# Mutating a minibinder against PqqD

The binder covered a surface of PqqD, the bacterial coenzyme PQQ synthesis protein D, made up of several β-strands, the loops around them and parts of the neighboring helices. All the structures here were predicted, and every binding outcome was computed from them rather than measured.

Target sequence: MSKPLLNKDFVLRKVCGLNVVLPTGANVKDFGGALNLNDTGALIYEQLQAGKTVEETVSALVAAYDVTPETALADVQETIESLREAGVVA

Starting binder, 72 residues: SLLVEFIKFPGPLTEKQKDRIVAVAKKEEPKLVEEILNSDLSEDEKRFVIIYVGLVVAIKKGGELMKYIFNN

The predicted pose of the binder on its target:
């Protein structure tokens, strides 16, 4: 059901080994920084970028890590809320 | 959050500081800078994104790069 949408004009790139969300296009002047994501956050971002639902993203975390579905869901929700607060998710 | 950290950029930047940041980005992340230069972004947008790359580099590597960028 839930399919969080990334706002356009951001890109995820590796910079000095960090997973970094950089503003592009219309966001370059107003964003005032960048987001550093750990590997879990970057996996979540990549799932959202691919159009995945929260449920599908949770399944990807469970498959990739030794975590419970409950822990994965909390991580997904926390990441989405942080991205939304920064203006990266609608 | 341990999953997401906001890296706040210093500002405002002088043109001299921007040029130094671009030089840092080209030196430390040459493949990424080339990708940006070959992208469909406008020339102004390319410069902004390269500046953001250079700022992340300087903040991550710290000390000497930050001094280089911000010395008068």
């Amino acid at each position: 059901m839930s399919k969080p949408l990334l706002n356009k004009d951001f890109v995820l790139r590796k910079v000095c080994g960090l997973n970094v969300v950089l503003p592009t296009g219309a966001n370059v002047k107003d964003f005032g920084g960048a987001l550093n994501l750990n590997d879990t956050g970057a996996l979540i971002y990549e799932q959202l970028q691919a159009g995945k639902t929260v449920e599908e993203t949770v399944s990807a975390l469970v498959a990739a890590y030794d975590v419970t579905p409950e822990t994965a869901l909390a991580d997904v929700q926390e990441t989405i809320e942080s991205l939304r607060e920064a203006g990266v998710v609608a | 959050s341990l999953l997401v950290e906001f890296i706040k950029f210093p500002g405002p930047l002088t043109e001299k500081q921007k040029d130094r940041i671009v030089a840092v980005a080209k030196k430390e992340e040459p493949k990424l800078v080339e990708e940006i230069l070959n992208s469909d972004l406008s020339e102004d947008e390319k410069r902004f994104v390269i500046i953001y790359v250079g700022l992340v580099v300087a903040i991550k590597k710290g000390g000497e790069l930050m001094k280089y960028i911000f010395n008068n």

The binder's N-terminal strand paired with the target strand that includes Ala34 and Asn36. Its second and third helices lay over the target stretch from Arg13 to Lys29. Each design was made from the best one so far, called the parent, and compared with it.

## L3A and F9Y

Together, L3A and F9Y made for a far worse predicted binder. In the parent, binder Leu3 rested against target Thr40, Asp75 and Glu78, while Phe9, at the other end of the strand, covered target Gly32, Gly33 and Ala34. The double mutant could not be placed reliably on the target, so neither the shorter side chain nor the added hydroxyl could be singled out. The starting design remained the parent.

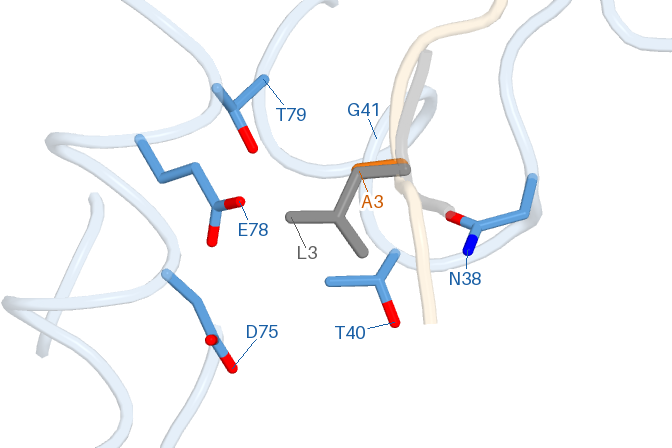
L3A beside target Asn38, Thr40, Asp75 and Glu78, with the old side chain gray, the new one orange and target residues blue. Each close-up shows one of several predicted models, with close polar atoms joined by dashes; the description keeps to bonds found in a majority of the models.

## I7W

I7W likely favored complex formation. Binder Ile7, in the paired strand, made a backbone hydrogen bond with target Ala34 and touched Asn36. Tryptophan kept these contacts and also reached target Leu18, so the broad indole probably buried nonpolar surface that isoleucine had left open. Although the hydrogen bond from binder Glu5's side chain to target Asn36 was lost, this design became the parent.

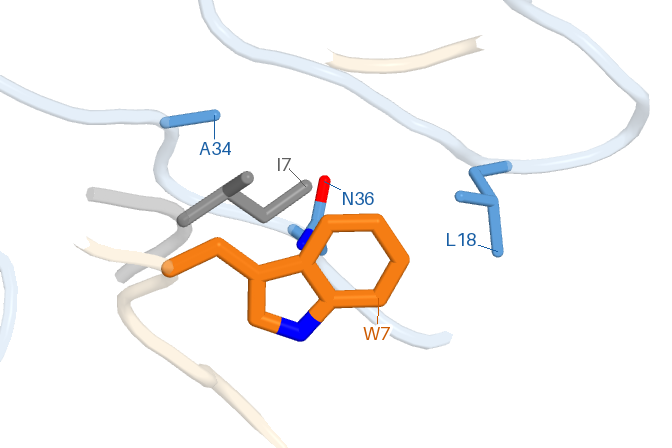
I7W with target Leu18, Ala34 and Asn36.

## L32D

Under L32D, predicted affinity for the target held steady. Binder Leu32, in the second helix, leaned on target Arg13, and aspartate replaced that contact with a salt bridge. An ion pair has to pay for stripping water from both charges, which may explain why it did no better than nonpolar packing. The mutation was not kept.

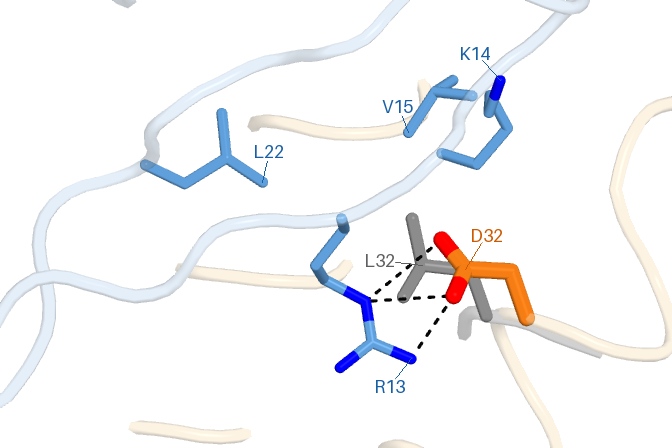
L32D near target Arg13, Val15 and Leu22.

## Y52D

The Y52D variant looked like a far worse binder than the parent in the prediction. From the third helix, binder Tyr52 contacted target Leu22, Pro23, Phe31, Gly33 and Ala34 and hydrogen-bonded to the backbone of Val21 and Gly33. With aspartate the binder shifted on the target, and residue 52 instead touched Val20 and hydrogen-bonded to Asn36 and the Leu35 backbone. A short, charged side chain was presumably a poor filler for this largely nonpolar site, and it was dropped.

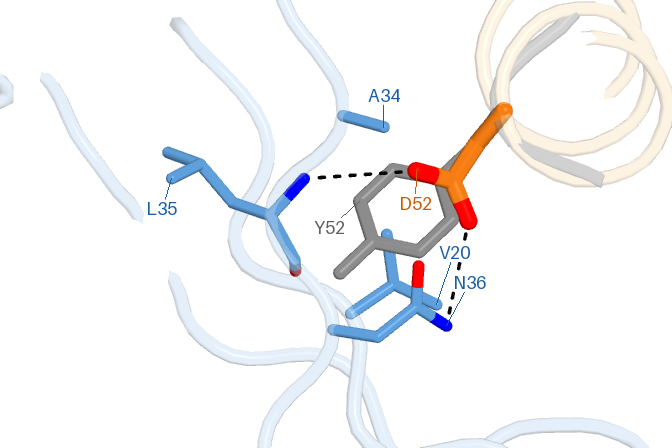
Y52D with target Val20, Ala34, Leu35 and Asn36, the old binder overlaid on the new pose.

## V49W

With V49W, the grip on the target was expected to weaken sharply. Binder Val49, also in the third helix, only grazed target Pro23 and Val28. Tryptophan reached target Val11 and Thr24 and hydrogen-bonded to the Pro23 backbone, while binder Leu32 lost touch with target Arg13. The added contacts did not explain the result, though the rigid ring may have been too bulky to fit comfortably. Valine stayed in the parent.

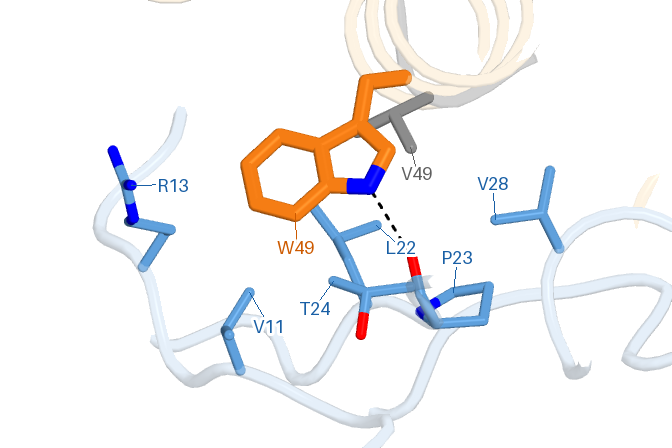
V49W among target Val11, Pro23, Thr24 and Val28.

## Y52M

Against this target, Y52M made for a worse predicted binder and was set aside. Of the tyrosine's contacts, methionine retained only target Pro23, giving up the hydrogen bonds and the packing around Phe31 and Gly33. The penalty was milder than with aspartate, suggesting that a nonpolar chain was more tolerable here but could not replace a hydroxyl-bearing ring.

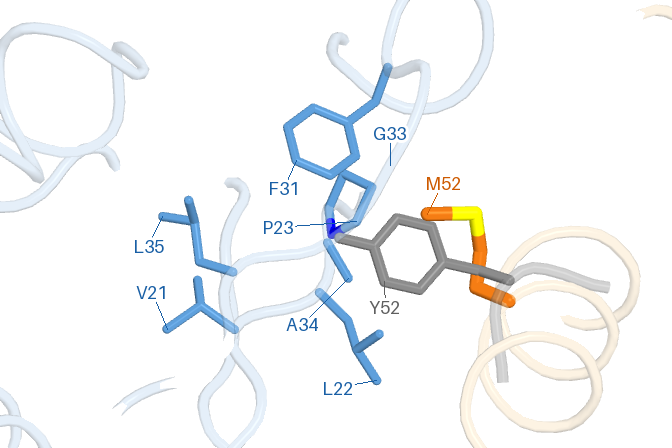
Y52M with target Val21, Leu22, Pro23, Phe31 and Gly33.

## F9H

F9H likely disfavored complex formation, and strongly. In the loop after the binder's strand, histidine preserved Phe9's backbone hydrogen bond and packing with target Gly32 but no longer covered Gly33 or Ala34. Glycines leave the backbone exposed for a flat ring to lie on, and the smaller, more polar imidazole seemed a poor substitute. The parent kept phenylalanine.

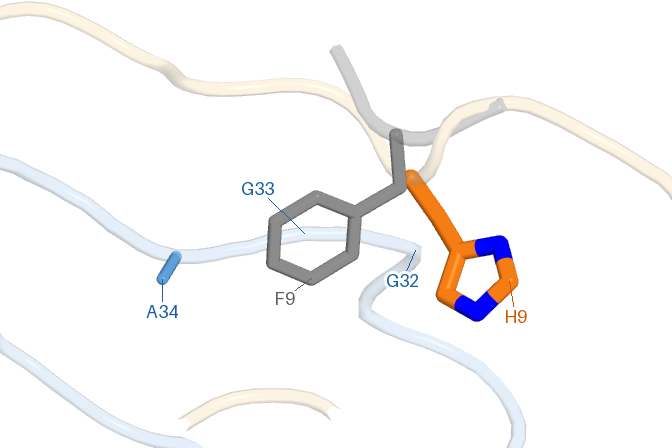
F9H against target Gly32, Gly33 and Ala34.

## F6K

Predicted affinity was essentially unchanged under F6K. Binder Phe6, in the paired strand, lay against target Gly33 and Leu35, whereas lysine lay against Phe31 and Leu35. Its methylene groups probably supplied enough nonpolar contact while its charge stayed near water. The mutation was not carried forward.

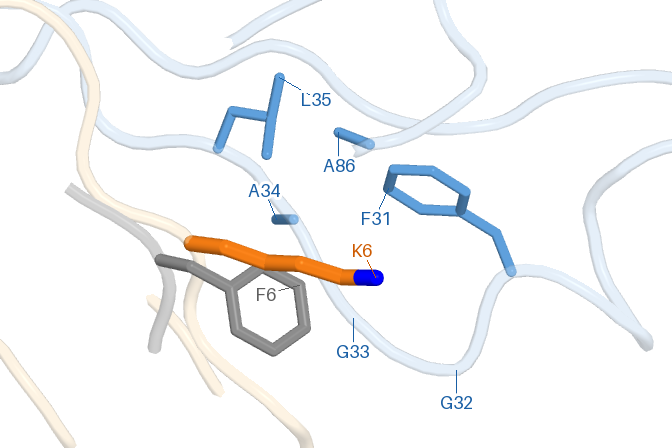
F6K beside target Phe31, Gly33 and Leu35.

## L2P and F6Y

The variant with L2P and F6Y looked, as modelled, like a better binder than the parent. Binder Leu2 had hardly met target Asn38, but Pro2 and its neighbor Ser1 each hydrogen-bonded to it through their backbones. Tyr6 kept the phenylalanine's packing on target Gly33 and Leu35 and added hydrogen bonds to the backbone of Gly32 and Gly33. A stiffer N-terminus, the new hydroxyl or both could have helped, and both mutations passed into the new parent.

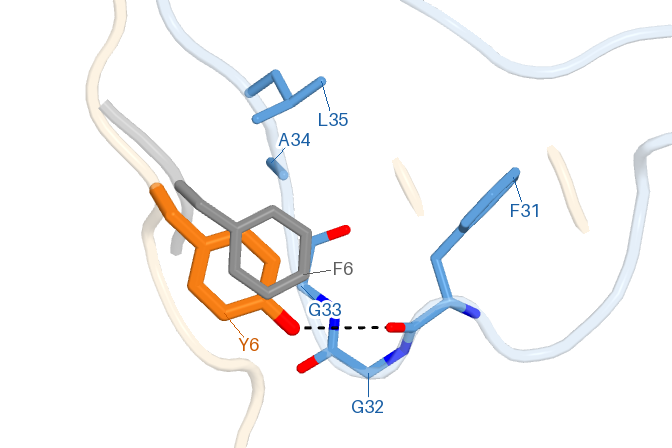
F6Y with target Gly32, Gly33 and Leu35.

## F9V

When F9V was applied, association with the target was predicted to weaken greatly. Binder Val9 held the backbone hydrogen bond to target Gly32 but lost all of the ring's packing, and binder Tyr52 lost its hydrogen bond to target Val21. Being nonpolar was apparently not enough for a short, branched side chain here, and the mutation was discarded.

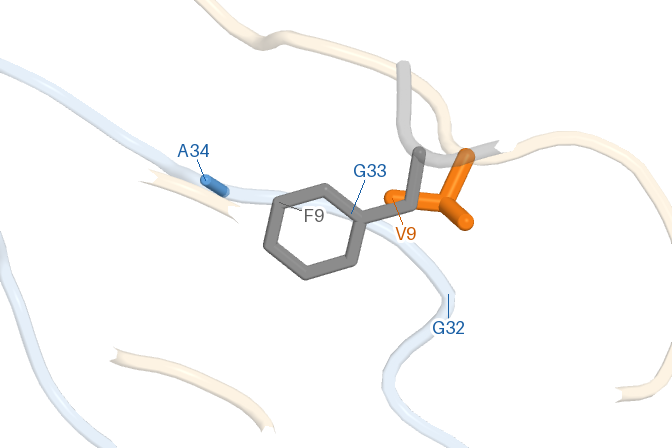
F9V next to target Gly32, Gly33 and Ala34.

## F9A

F9A made for a much poorer binder in the prediction and was not retained. As with valine, binder residue 9 kept only its backbone hydrogen bond to target Gly32. Since that bond had survived with histidine, valine and alanine alike, the value of Phe9 most likely lay in its ring.

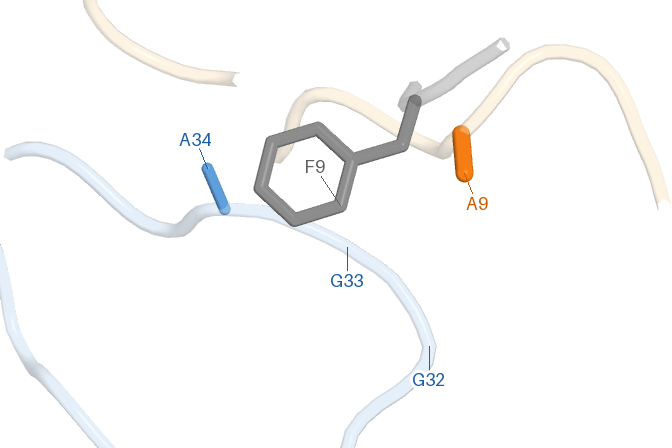
F9A facing target Gly32, Gly33 and Ala34.

## F9L and Y52F

F9L and Y52F together likely disfavored complex formation by a wide margin. Binder Leu9, like histidine, reached only target Gly32. Binder Phe52 lacked the hydroxyl for bonding to the target backbone at Val21 and Gly33, and its packing shrank to Pro23. Both sites lost contacts, so the cost of the hydroxyl alone remained unknown. The parent was unchanged.

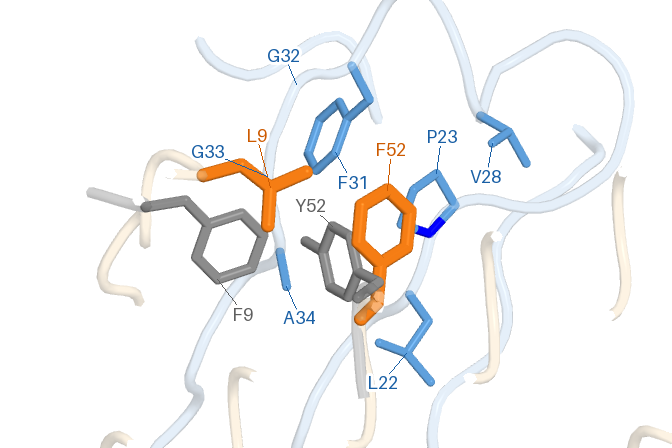
Y52F and F9L with target Leu22, Pro23, Gly32, Gly33 and Ala34.

## E45Q

Under E45Q, computed affinity stayed about level. Binder Glu45, in the third helix, touched target Val28. Glutamine did the same and added a hydrogen bond to the target backbone at Gly25. Neither that bond nor the lost charge seemed to matter much, perhaps because water competed for this loop. Glutamate was retained.

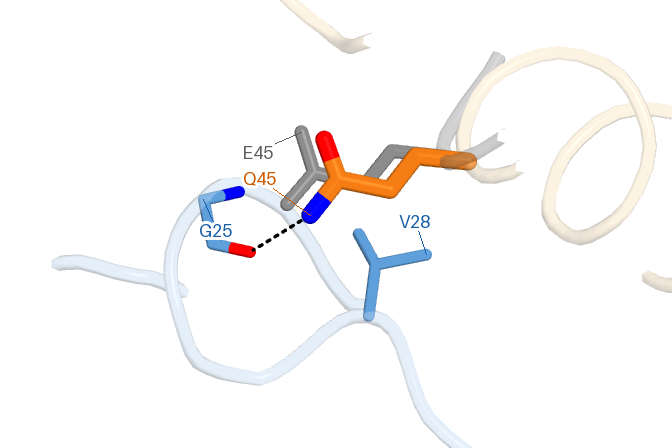
E45Q near target Gly25 and Val28.

## L3P

The L3P variant looked like neither a better nor a worse predicted binder than the parent, and it was not adopted. At binder position 3, proline kept the backbone hydrogen bond with target Asn38 and the contact with Glu78, but gave up Thr40 and Asp75. Leucine's extra reach therefore seemed dispensable. This hinted that F9Y had hurt the first design, although proline's rigidity could have offset a loss that alanine could not.

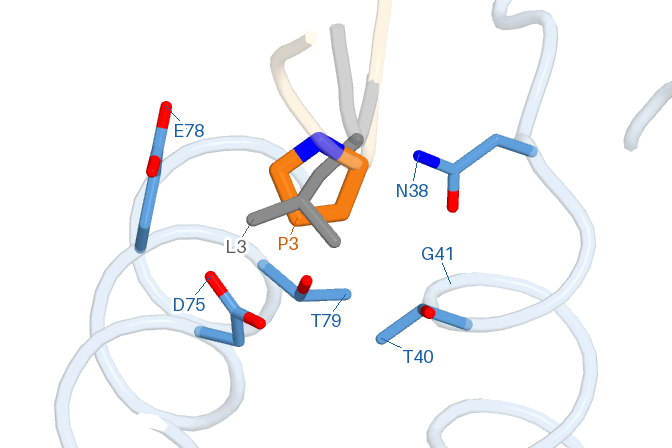
L3P with target Asn38, Thr40, Asp75 and Glu78.

## V49M

With V49M, contact with the target was expected to strengthen. Where binder Val49 had scarcely reached the target, methionine settled against Leu22 and Thr24, which binder Leu32 and Leu41, respectively, no longer touched. Set beside the tryptophan result, this suggested a space that a slim, flexible chain could fill but a large, rigid ring could not use well. This design became the parent.

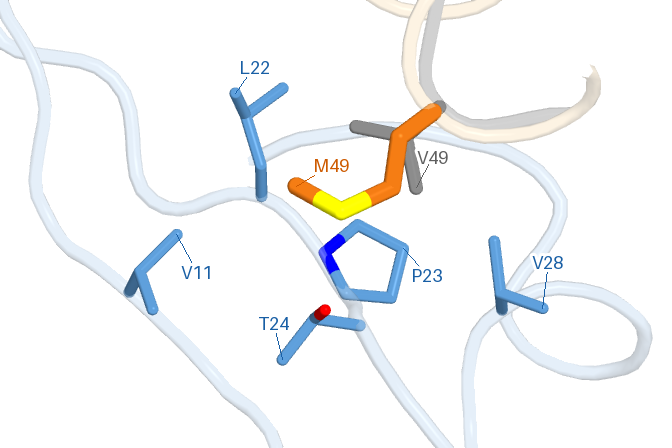
V49M among target Leu22, Pro23, Thr24 and Val28.

## F48E

F48E made for a better predicted binder and was carried forward. Binder Phe48, in the third helix, lay against target Val28 and Lys29. Glutamate touched only Val28, while binder Tyr52 gained contact with target Gly32. Removing the ring may have let the target loop settle, and a negative charge might suit the neighborhood of Lys29. No salt bridge appeared, however, so the contacts left the gain largely unexplained.

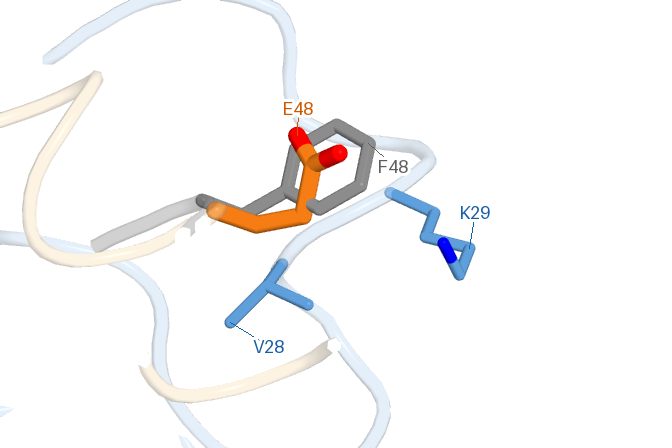
F48E beside target Val28 and Lys29.

## Y6R

Y6R likely left complex formation unaffected. Binder Tyr6 now hydrogen-bonded to the target backbone at Phe31 and Gly32. Arginine lost those bonds and the contact with Gly33, but stayed against target Phe31 and Leu35 and reached Ala86. As with lysine, a long aliphatic stem seemed able to stand in for a ring, which cast doubt on the hydroxyl being essential. The parent kept tyrosine.

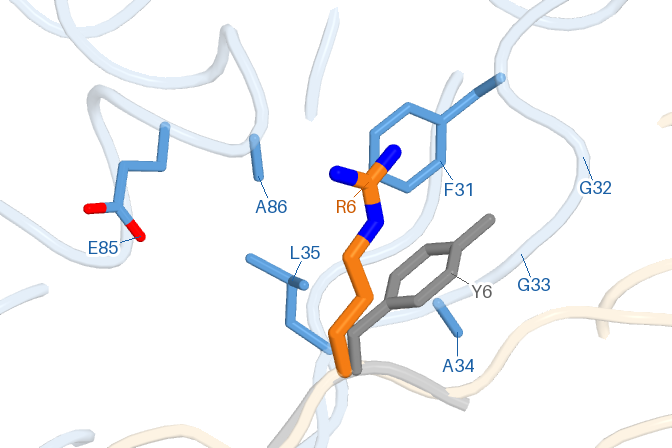
Y6R with target Phe31, Gly32, Leu35 and Ala86.

## The best design

The best design was the one that added F48E. It carried L2P, F6Y, I7W, F48E and V49M, had a confidently modelled interface and was predicted to bind far better than the starting design.

Final binder: SPLVEYWKFPGPLTEKQKDRIVAVAKKEEPKLVEEILNSDLSEDEKREMIIYVGLVVAIKKGGELMKYIFNN

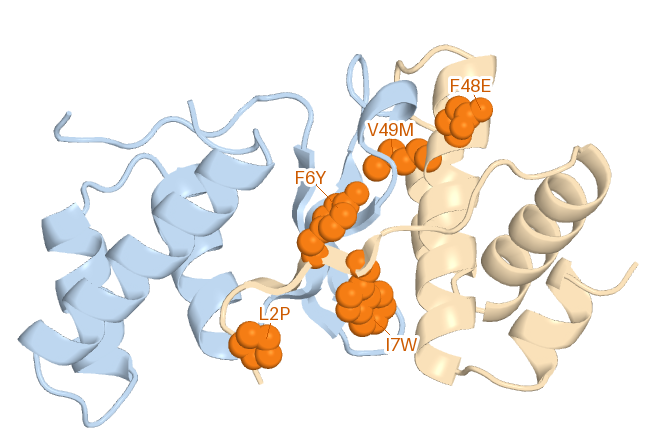
The final complex, with the target pale blue, the binder pale orange and side chains that differ from the start as orange spheres.

## What PqqD wants from a binder

The predictions favored a binder strand paired along the target backbone from Gly32 to Asn38, with aromatic side chains covering the Gly32–Ala34 stretch. Binder position 9 did best with phenylalanine, as every design that replaced it fared far worse. Position 52 did best with tyrosine, which offered both packing around target Pro23 and hydrogen bonds to the target backbone, although its partners varied between models.

Around these anchors, the models preferred tryptophan at binder position 7, reaching target Leu18, flexible methionine at 49, against target Thr24, and glutamate over phenylalanine at 48. Pro2 and Tyr6 were favored as a pair. Binder positions 3, 6, 32 and 45 tolerated the single mutations tried, and a new salt bridge or hydrogen bond did not by itself improve predicted binding. The changes to avoid were smaller or more polar side chains at 9, aspartate or methionine at 52, and a bulky ring at 49.